# An antibody against a CobW/HypB/UreG domain protein

The starting design is an antibody Fv modelled against a helical surface of a CobW/HypB/UreG nucleotide-binding domain-containing protein from Dictyobacter. Every structure and every verdict on binding here comes from computation, and none from experiment.

Target: MSKVSIVQNILAVNERISNDIHQLLAERQVCTINLMSSAGAGKTTLLEQTIKRLKGRLEIGVIEGDVETSADAERIEAAGAQAVQIITQGTCHLEAHMVQIALNELDLEPLDILFIENVGNLVCPAGWNLGEDLKIVVVSTNRR

Starting design: VH: QVQLLESGAVLARPGTSVKISCKASGFTITDYEMHWVKQRPGQGLEWIGGNQLSAGTTMYDPKFQGRVTITADTSTSTVFMELSSLRSEDTAVYYCARYYLFSLDYWGQGTLVTVSS VL: DIQMTQSPSSLSASVGDRVTITCKASQDIYRVVSWYQQKPEKAPKSLIYYANNLVDGVPSRFSGSGSGTDYTLTISSLQPEDFATYYCLQIAYDPWTFGGGTKVEIK

Modelled complex:
């Protein structure tokens, strides 16, 4: 078996899981957004402000991806959303099976929107479908 | 409610073919994968293959070596499994089942195929 | 192909007993495993999906657990209607593979 075939098998498992996640969330009428950025681009701050502005109008859940810490999930809960933290422990991306495990910790029934705040890396996460409806890239506003 | 109704029992001779139907009601078959499972008398369950109709893809266990063909007719909400070059070890009950969210959640009643000379 | 080693192949138990059935996969299947109950002359019935999620209408005495390669179905207090054969199924990799089955019989 070639190395190309081995890589395809690993991604096929991820695609199976991501497709089932997508189907579950779509049937629950939950719009799911994968937020990506480089490290420090302001994803968590953007989410905090979004949650505060939508409070009382939409029910929001957040799955937080971080290499080492849970601090982002605490900020999100303080802003008024359900939050679950995934700590990847060195992996620069989220995989669909991690998202599925995190979904078991959320109450999906009331949710309108689910954000998946990806690990702060623009390259690694791009090739991994997580069951989201769309991917959004956050770009730093400190440019000239 | 979701129901899967399979065609009736079949007596067949070795070397011939059988085609089993599975009529679905209570759901749209193009929204789901439909799969087939074999069970020899007194034995366990064995996956044969399945069809993801929306993507136009069909998957098979290589053990059936091109002897199995899974098709569908969406206008009648019916999935078919054809097994050719029948052998005595093909004597079994054949189930159709719907795949949804990490499992085979609804099953047909099973179709007994008996292969005898 | 993924080998699903299910154990035990059979067991005898009494009503009220705690029953544990295991499936071991030959490699990580990422919790993409489901459990089925089959009674004689009947089609299988889904019990558990994605390792530990209970199918609607299945009694809460059934539970699933596990990750990686090791997965378990537990019946916390066996009832008369639970005497059946149980199967695990992995769906992570093609071809899909069932465990060999566990027949639960009256002691």
């Amino acid at each position: 078996m070639s190395k190309v075939s081995i890589v395809q098998n690993i991604l096929a498992v991820n695609e199976r899981i991501s497709n089932d996640i997508h189907q579950l969330l779509a049937e629950r009428q939950v719009c799911t957004i994968n937020l990506m950025s480089s490290a420090g681009a302001g994803k968590t701050t953007l989410l905090e402000q979004t949650i505060k502005r939508l409070k009382g109008r939409l029910e929001i859940g957040v799955i937080e991806g971080d290499v080492e810490t849970s601090a982002d999930a605490e900020r999100i809960e303080a802003a008024g959303a359900q939050a679950v933290q995934i700590i990847t422990q060195g992996t620069c991306h989220l995989e669909a099976h991690m998202v599925q495990i995190a979904l078991n910790e959320l109450d999906l029934e009331p949710l309108d929107i689910l954000f998946i705040e990806n690990v702060g890396n623009l390259v690694c996460p791009a090739g991994w479908n997580l069951g989201e409806d769309l991917k959004i890239v956050v770009v730093s506003t400190n440019r000239r | 409610q979701v129901q899967l109704l399979e065609s009736g029992a079949v007596l067949a001779r070795p070397g011939t073919s059988v085609k089993i139907s599975c009529k679905a009601s209570g759901f749209t078959i193009t929204d789901y994968e439909m799969h087939w499972v074999k069970q020899r008398p007194g034995q366990g369950l064995e996956w044969i293959g399945g069809n993801q109709l929306s993507a136009g893809t069909t998957m098979y266990d290589p053990k059936f070596q091109g002897r199995v063909t899974i098709t569908a007719d969406t206008s009648t909400s019916t999935v078919f499994m054809e097994l050719s070059s029948l052998r005595s070890e093909d004597t079994a009950v054949y189930y159709c089942a719907r795949y949804y969210l990490f499992s085979l959640d609804y099953w047909g009643q099973g179709t007994l195929v008996t292969v005898s000379s | 192909d993924i080998q699903m080693t299910q154990s035990p192949s059979s067991l005898s138990a009494s009503v009220g007993d705690r029953v544990t059935i295991t499936c071991k996969a030959s490699q990580d299947i990422y919790r993409v495993v489901s459990w089925y109950q089959q009674k004689p002359e009947k089609a299988p019935k889904s019990l558990i999906y994605y390792a530990n999620n209970l199918v609607d209408g299945v009694p809460s005495r059934f539970s699933g657990s596990g990750s990686g390669t090791d997965y378990t179905l537990t019946i916390s207090s066996l009832q008369p209607e639970d005497f059946a054969t149980y199967y695990c199924l992995q769906i992570a990799y093609d071809p899909w593979t069932f465990g060999g089955g566990t027949k639960v019989e009256i002691k």

Numbering runs sequentially along each chain. Antibody residues are marked VH or VL, and unmarked residues are the target's. VH CDR-H3 lies across Ile17, Asp20, Gln23, Leu24 and Glu27, while VH Glu33 forms a salt bridge with Arg16. The VL loops cover Val13, Ile17, His97, Gln100 and Ile101. Each mutant is built from and compared with the current lead, initially this design.

## The CDR-H3 loop

What does VH F102N with VL N53H do? VH Phe102 rests against Ile17, Asp20 and Gln100, its backbone hydrogen-bonding to Asp20, while VL Asn53 grazes Asn104. The mutant is a poorer predicted binder and cannot be placed reliably. Asparagine may cover Ile17 less well than a ring, but neither swap is tested alone.

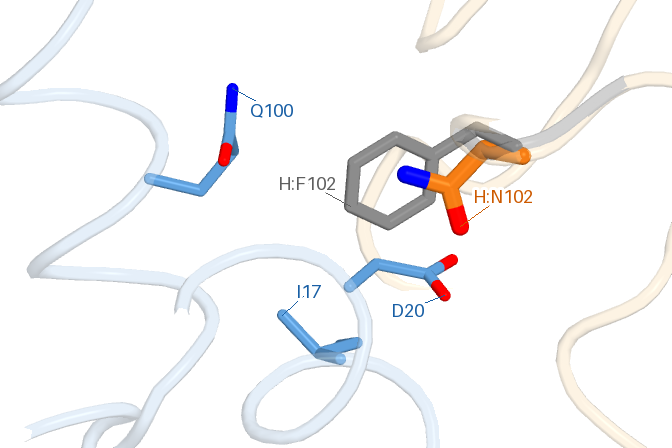
VH F102N overlaid on the earlier pose near Ile17, Asp20 and Gln100, with the old side chain gray, the new orange and target residues blue. The close-ups each come from a single predicted structure, whose polar contacts are dashed; the text counts only contacts that most of the models share.

How does VH Y99M/F102A fare? It replaces VH Phe102 along with VH Tyr99, which touches and hydrogen-bonds to Asp20. The predicted effect is negative, and the binding position becomes uncertain. Losing both rings and the hydroxyl plausibly leaves this patch poorly filled.

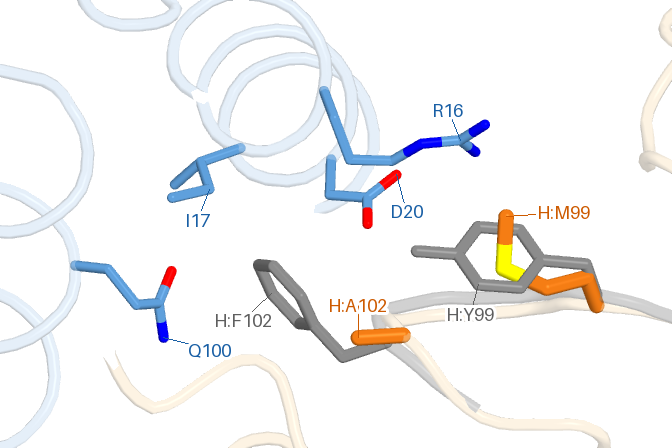
VH Y99M/F102A overlaid on the earlier pose near Arg16, Ile17, Asp20 and Gln100.

What about VH Y99R, which puts a positive charge in place of the tyrosine bonded to Asp20? This mutant is expected to be a weaker binder. Arginine could in principle pair with Asp20, though Arg16 is also near. With no dependable model of the complex, the cause stays open.

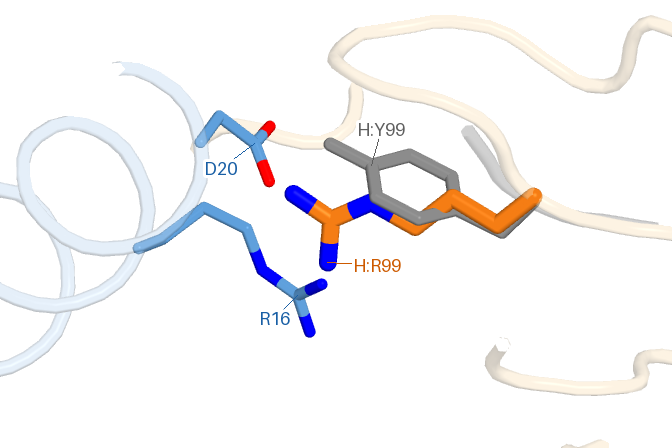
VH Y99R overlaid on the earlier pose beside Arg16 and Asp20.

What happens with VH Y100W? VH Tyr100 lies against Gln23 and Glu27 and hydrogen-bonds to the latter. The result is a poorer predicted binder, again without a trustworthy placement. Tryptophan is bulkier and lacks the hydroxyl, so it may be unable to keep that bond.

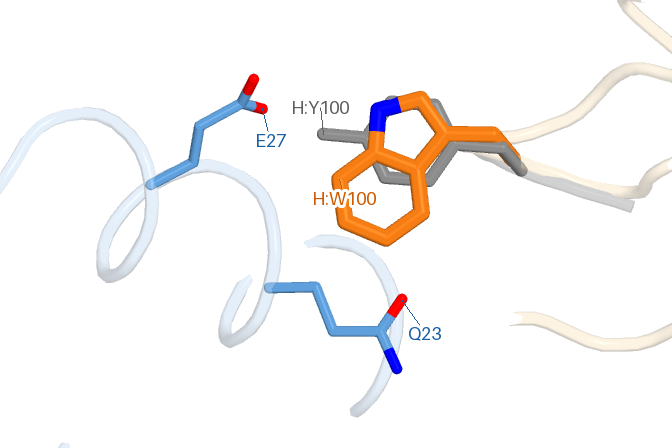
VH Y100W with Gln23 and Glu27.

## Arg16, Asp20 and their surroundings

How does VH Y99R behave alongside VL W96N? VH Tyr99 bonds to Asp20, and VL Trp96 only brushes Arg16. The pair is expected to be a stronger binder and becomes the current lead. VH Arg99 forms a salt bridge with Asp20 despite the like charge of Arg16 nearby, while VL Asn96 still only brushes Arg16. VL Asp94 pairs with Arg16, VH Tyr32 meets Gln23, and VL Tyr50 bonds to the His97 backbone. Asp20 loses its contact with VH Leu101 and its bond to the VH Phe102 backbone. Since VH Y99R alone is unfavorable, removing the bulky tryptophan may give the arginines room.

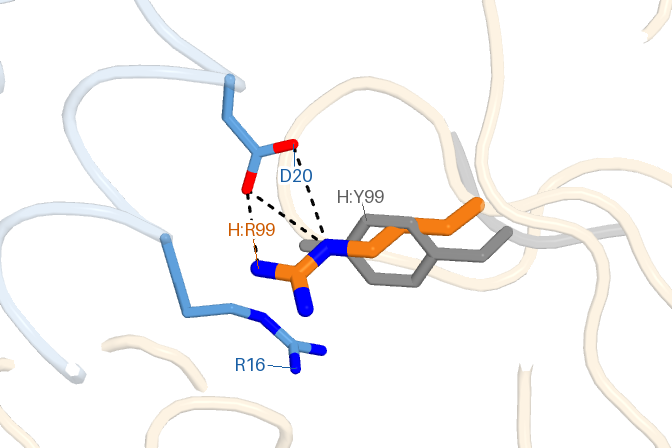
VH Y99R with Arg16 and Asp20.

What comes of VH Y32D/Q52N with VL R31Y? VH Tyr32 contacts Gln23 and bonds to Glu27, VH Gln52 skims Asn19, and VL Arg31 leans on Ile101. Predicted binding is about the same, so the current lead stays. VH Asp32 bonds to Gln23, VH Asn52 has no lasting contact, and VL Tyr31 still covers Ile101. VH Leu101 gains Asp20 and Gln23, while VH Asp31 and VH Tyr100 let go of Gln23. Gains and losses may cancel.

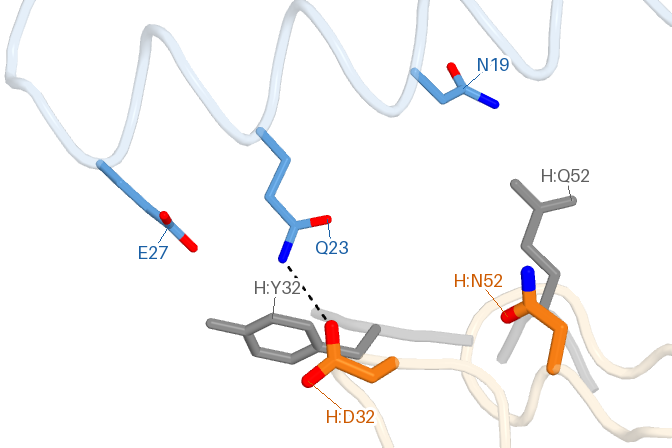
VH Y32D/Q52N with Asn19, Gln23 and Glu27.

What does VL N96D do to a position that hardly reaches Arg16? The predicted effect is positive, and this mutant takes over as the current lead. VL Asp96 forms a salt bridge with Arg16, and the VL Ile91 backbone gains a hydrogen bond to the same residue. A negative charge of similar size plausibly suits a spot near Arg16 and VH Arg99.

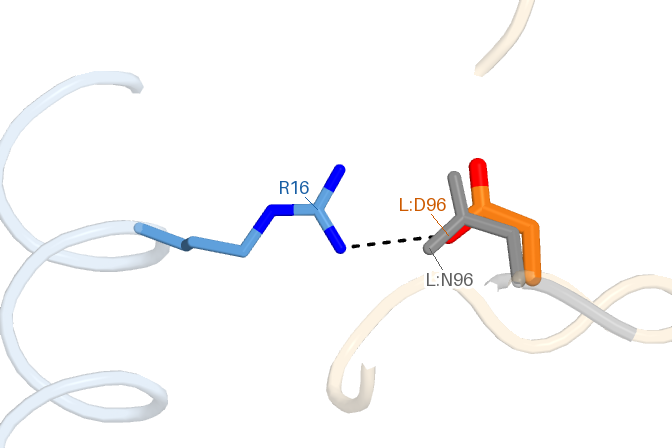
VL N96D beside Arg16.

Does VH L101I matter, given that VH Leu101 sits against Leu24? Predicted binding is essentially unchanged, and the swap is not kept. Isoleucine makes the same contact, suggesting that either hydrophobic shape serves.

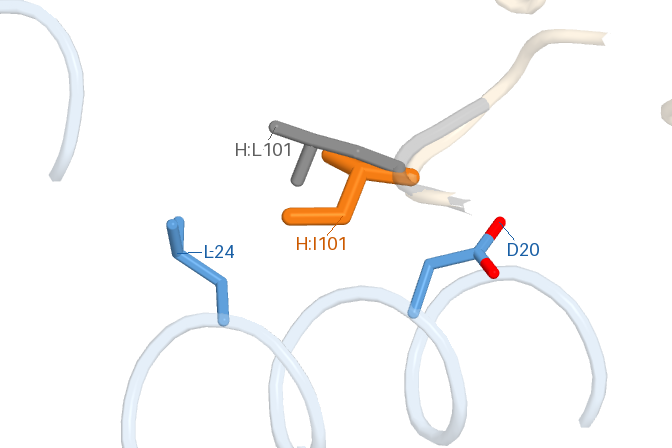
VH L101I with Asp20 and Leu24.

And VL I91R, where the isoleucine bonds to Arg16 through its backbone? This is a poorer predicted binder. The backbone bond survives, but VL Arg91 presses its positive charge against Arg16, which is no longer close to VH Arg99 and loses its salt bridge with VH Glu33. Repulsion and crowding probably disturb the pairing.

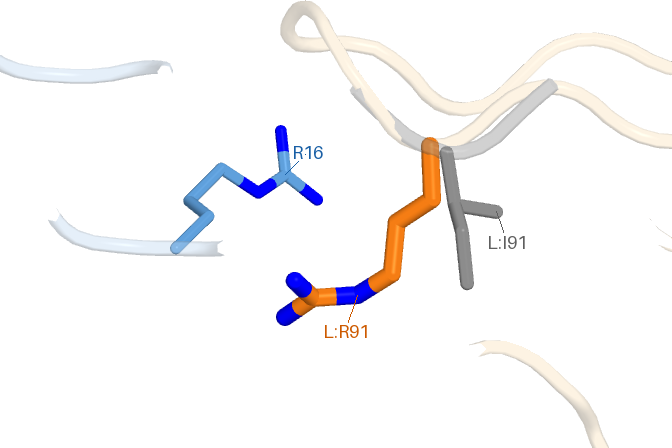
VL I91R beside Arg16.

What follows from VL D96S, which replaces an aspartate paired with Arg16? The predicted effect is neutral, and the aspartate stays. Serine makes no persistent contact, and the VL Ile91 backbone bond disappears too. The salt bridge therefore seems dispensable, and the contacts do not explain why serine keeps up.

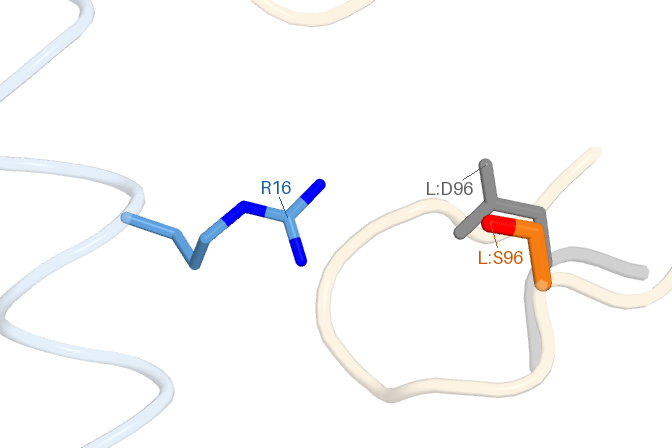
VL D96S beside Arg16.

How does VH R99W with VL R31K/Y93W turn out? VH Arg99 pairs with Asp20, VL Arg31 touches Ile101, and VL Tyr93 covers Val13. The mutant is expected to be a much weaker binder, with no convincing docked arrangement. Losing the Asp20 salt bridge is a plausible cause, but either VL swap could contribute.

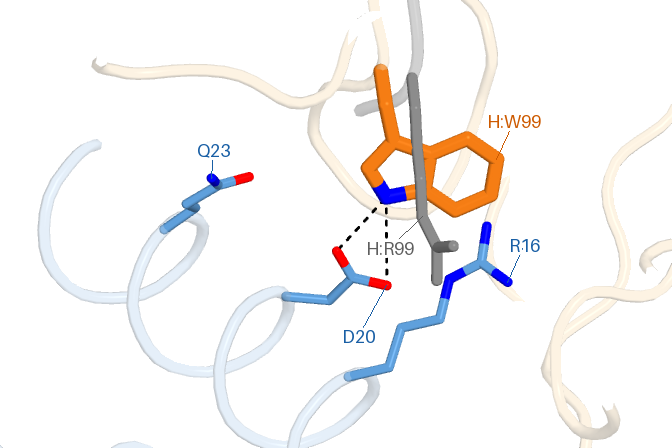
VH R99W with Arg16, Asp20 and Gln23.

## The rim and the centre

What is the effect of VL Y50F? VL Tyr50 bonds to the His97 backbone and lies against Gln100. The mutant is a better predicted binder and is now the current lead. VL Phe50 gives up the bond but contacts both Gln100 and Ile101. Without the hydroxyl, the ring may settle more snugly on this partly hydrophobic patch.

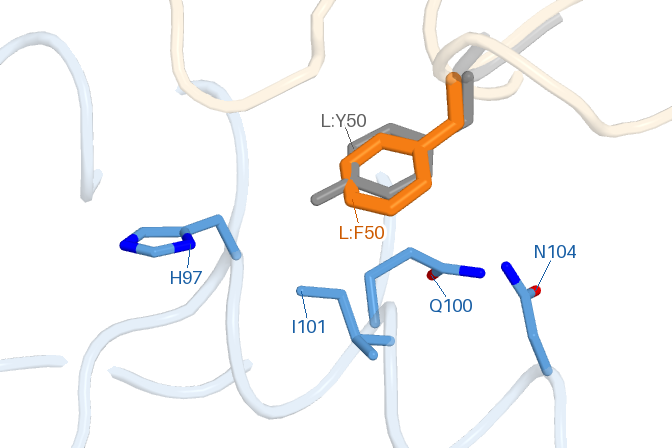
VL Y50F with His97, Gln100, Ile101 and Asn104.

What does VH Q52Y change, where glutamine just skims Asn19? Predicted binding hardly moves, so the swap is set aside. The tyrosine finds no stable partner, which may explain why, although a salt bridge between VL Asp94 and Arg16 reappears.

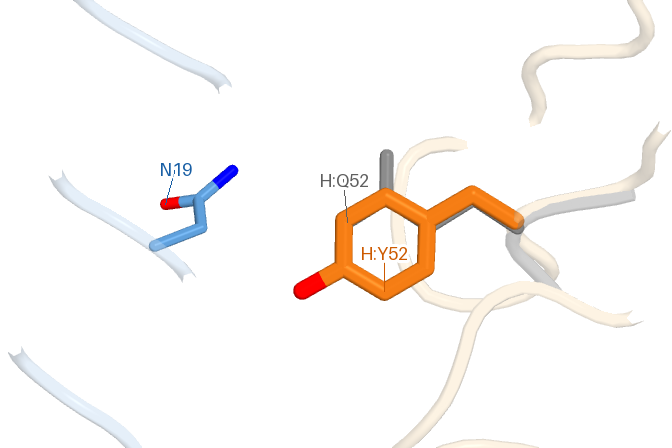
VH Q52Y near Asn19.

How about VL Y30F, at a tyrosine spanning Val13 and His97? The predicted effect is negligible, and the tyrosine remains. Phenylalanine keeps both contacts, so the hydroxyl appears to contribute little.

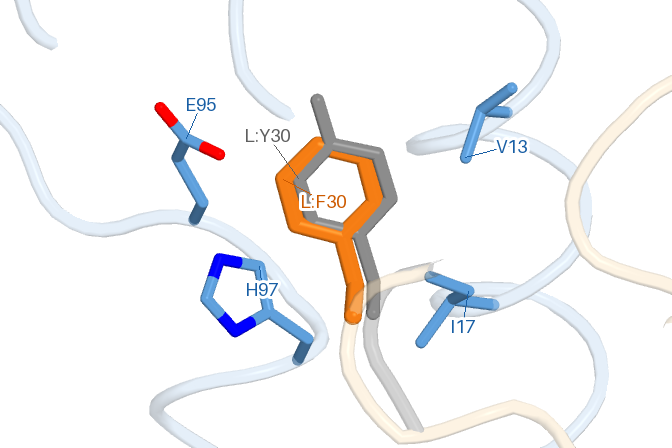
VL Y30F with Val13, Ile17, Glu95 and His97.

Where does VH Y32M/R99P with VL D96A lead? VH Tyr32 touches Gln23, while VH Arg99 and VL Asp96 pair with Asp20 and Arg16, respectively. This is a far poorer predicted binder, and its placement is unreliable. The side chains behind both salt bridges are gone, and proline may distort CDR-H3, but the swaps cannot be judged separately.

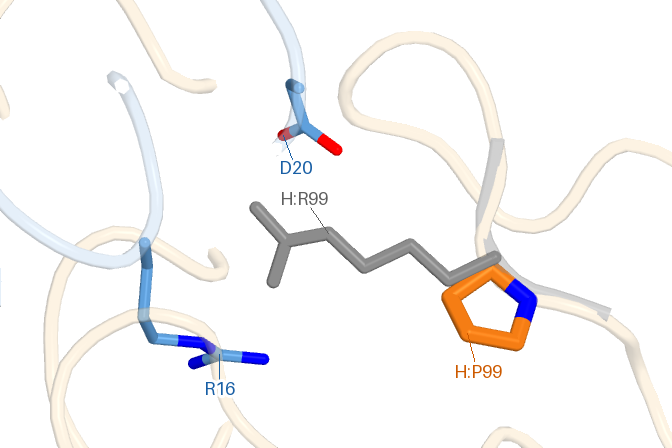
VH R99P overlaid on the earlier pose beside Arg16 and Asp20.

What does VH Q52Y/A55K/D105G bring? VH Gln52 grazes Asn19, and neither VH Ala55 nor VH Asp105 regularly contacts the target. The mutant is expected to be a stronger binder and becomes the current lead. VH Tyr52 now lies against Asn19 and hydrogen-bonds to Gln23, VH Lys55 lightly touches Glu15 and Asn19, and VH Gly105 stays out of contact. VH Arg99 nestles against Arg16 and Asp20, while VH Tyr100 leaves Gln23. Because VH Q52Y alone is neutral, the gain seems to need at least one companion swap, perhaps to position the ring.

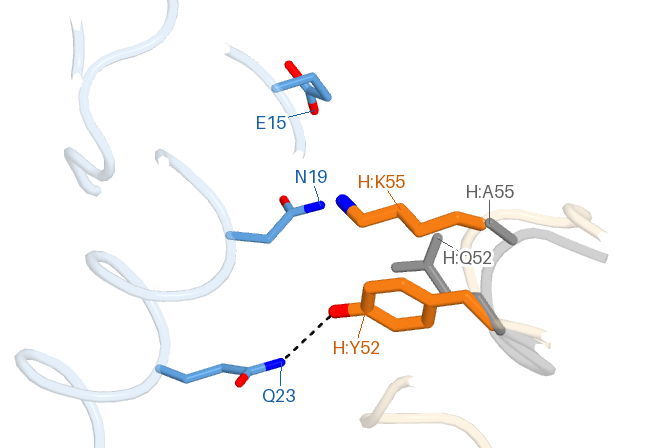
VH Q52Y/A55K with Glu15, Asn19 and Gln23.

## The whole interface

The best design overall carries VH Q52Y/A55K/Y99R/D105G and VL Y50F/W96D. It is a far better predicted binder than the start, and its interface is modelled with confidence.

Final design: VH: QVQLLESGAVLARPGTSVKISCKASGFTITDYEMHWVKQRPGQGLEWIGGNYLSKGTTMYDPKFQGRVTITADTSTSTVFMELSSLRSEDTAVYYCARRYLFSLGYWGQGTLVTVSS VL: DIQMTQSPSSLSASVGDRVTITCKASQDIYRVVSWYQQKPEKAPKSLIYFANNLVDGVPSRFSGSGSGTDYTLTISSLQPEDFATYYCLQIAYDPDTFGGGTKVEIK

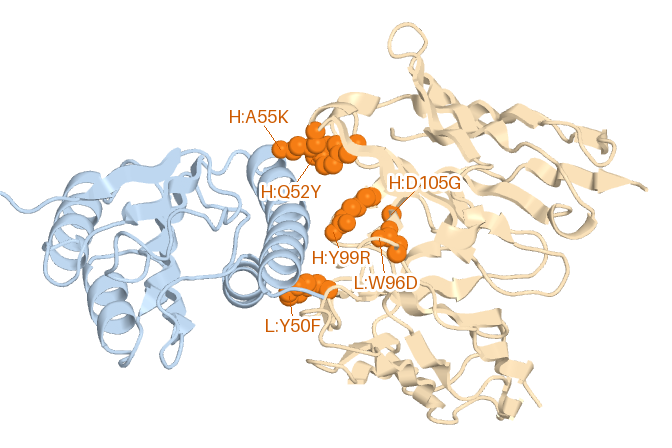
The final complex, with the target pale blue, the antibody pale orange and side chains that differ from the start as orange spheres.

The predictions favor complementary charges at the centre: VH Arg99 against Asp20, and VH Glu33 against Arg16. That arginine works with a small polar residue at VL 96, where aspartate improves on asparagine and serine does about as well as aspartate.

Around this core they favor rings and hydrophobic side chains: VH Phe102 over Ile17, VL Phe50 on Gln100 and Ile101, leucine or isoleucine at VH 101 on Leu24, and tyrosine or phenylalanine at VL 30 on Val13 and His97. Tyrosine suits the polar edge, with VH Tyr100 bonding to Glu27 and, in the company of VH A55K/D105G, VH Tyr52 bonding to Gln23.

The predictions argue against arginine at VL 91, tryptophan at VH 100, and VH Arg99 while VL Trp96 remains. Replacing VH Phe102 or VH Arg99 also looks risky, though that evidence comes only from combined swaps.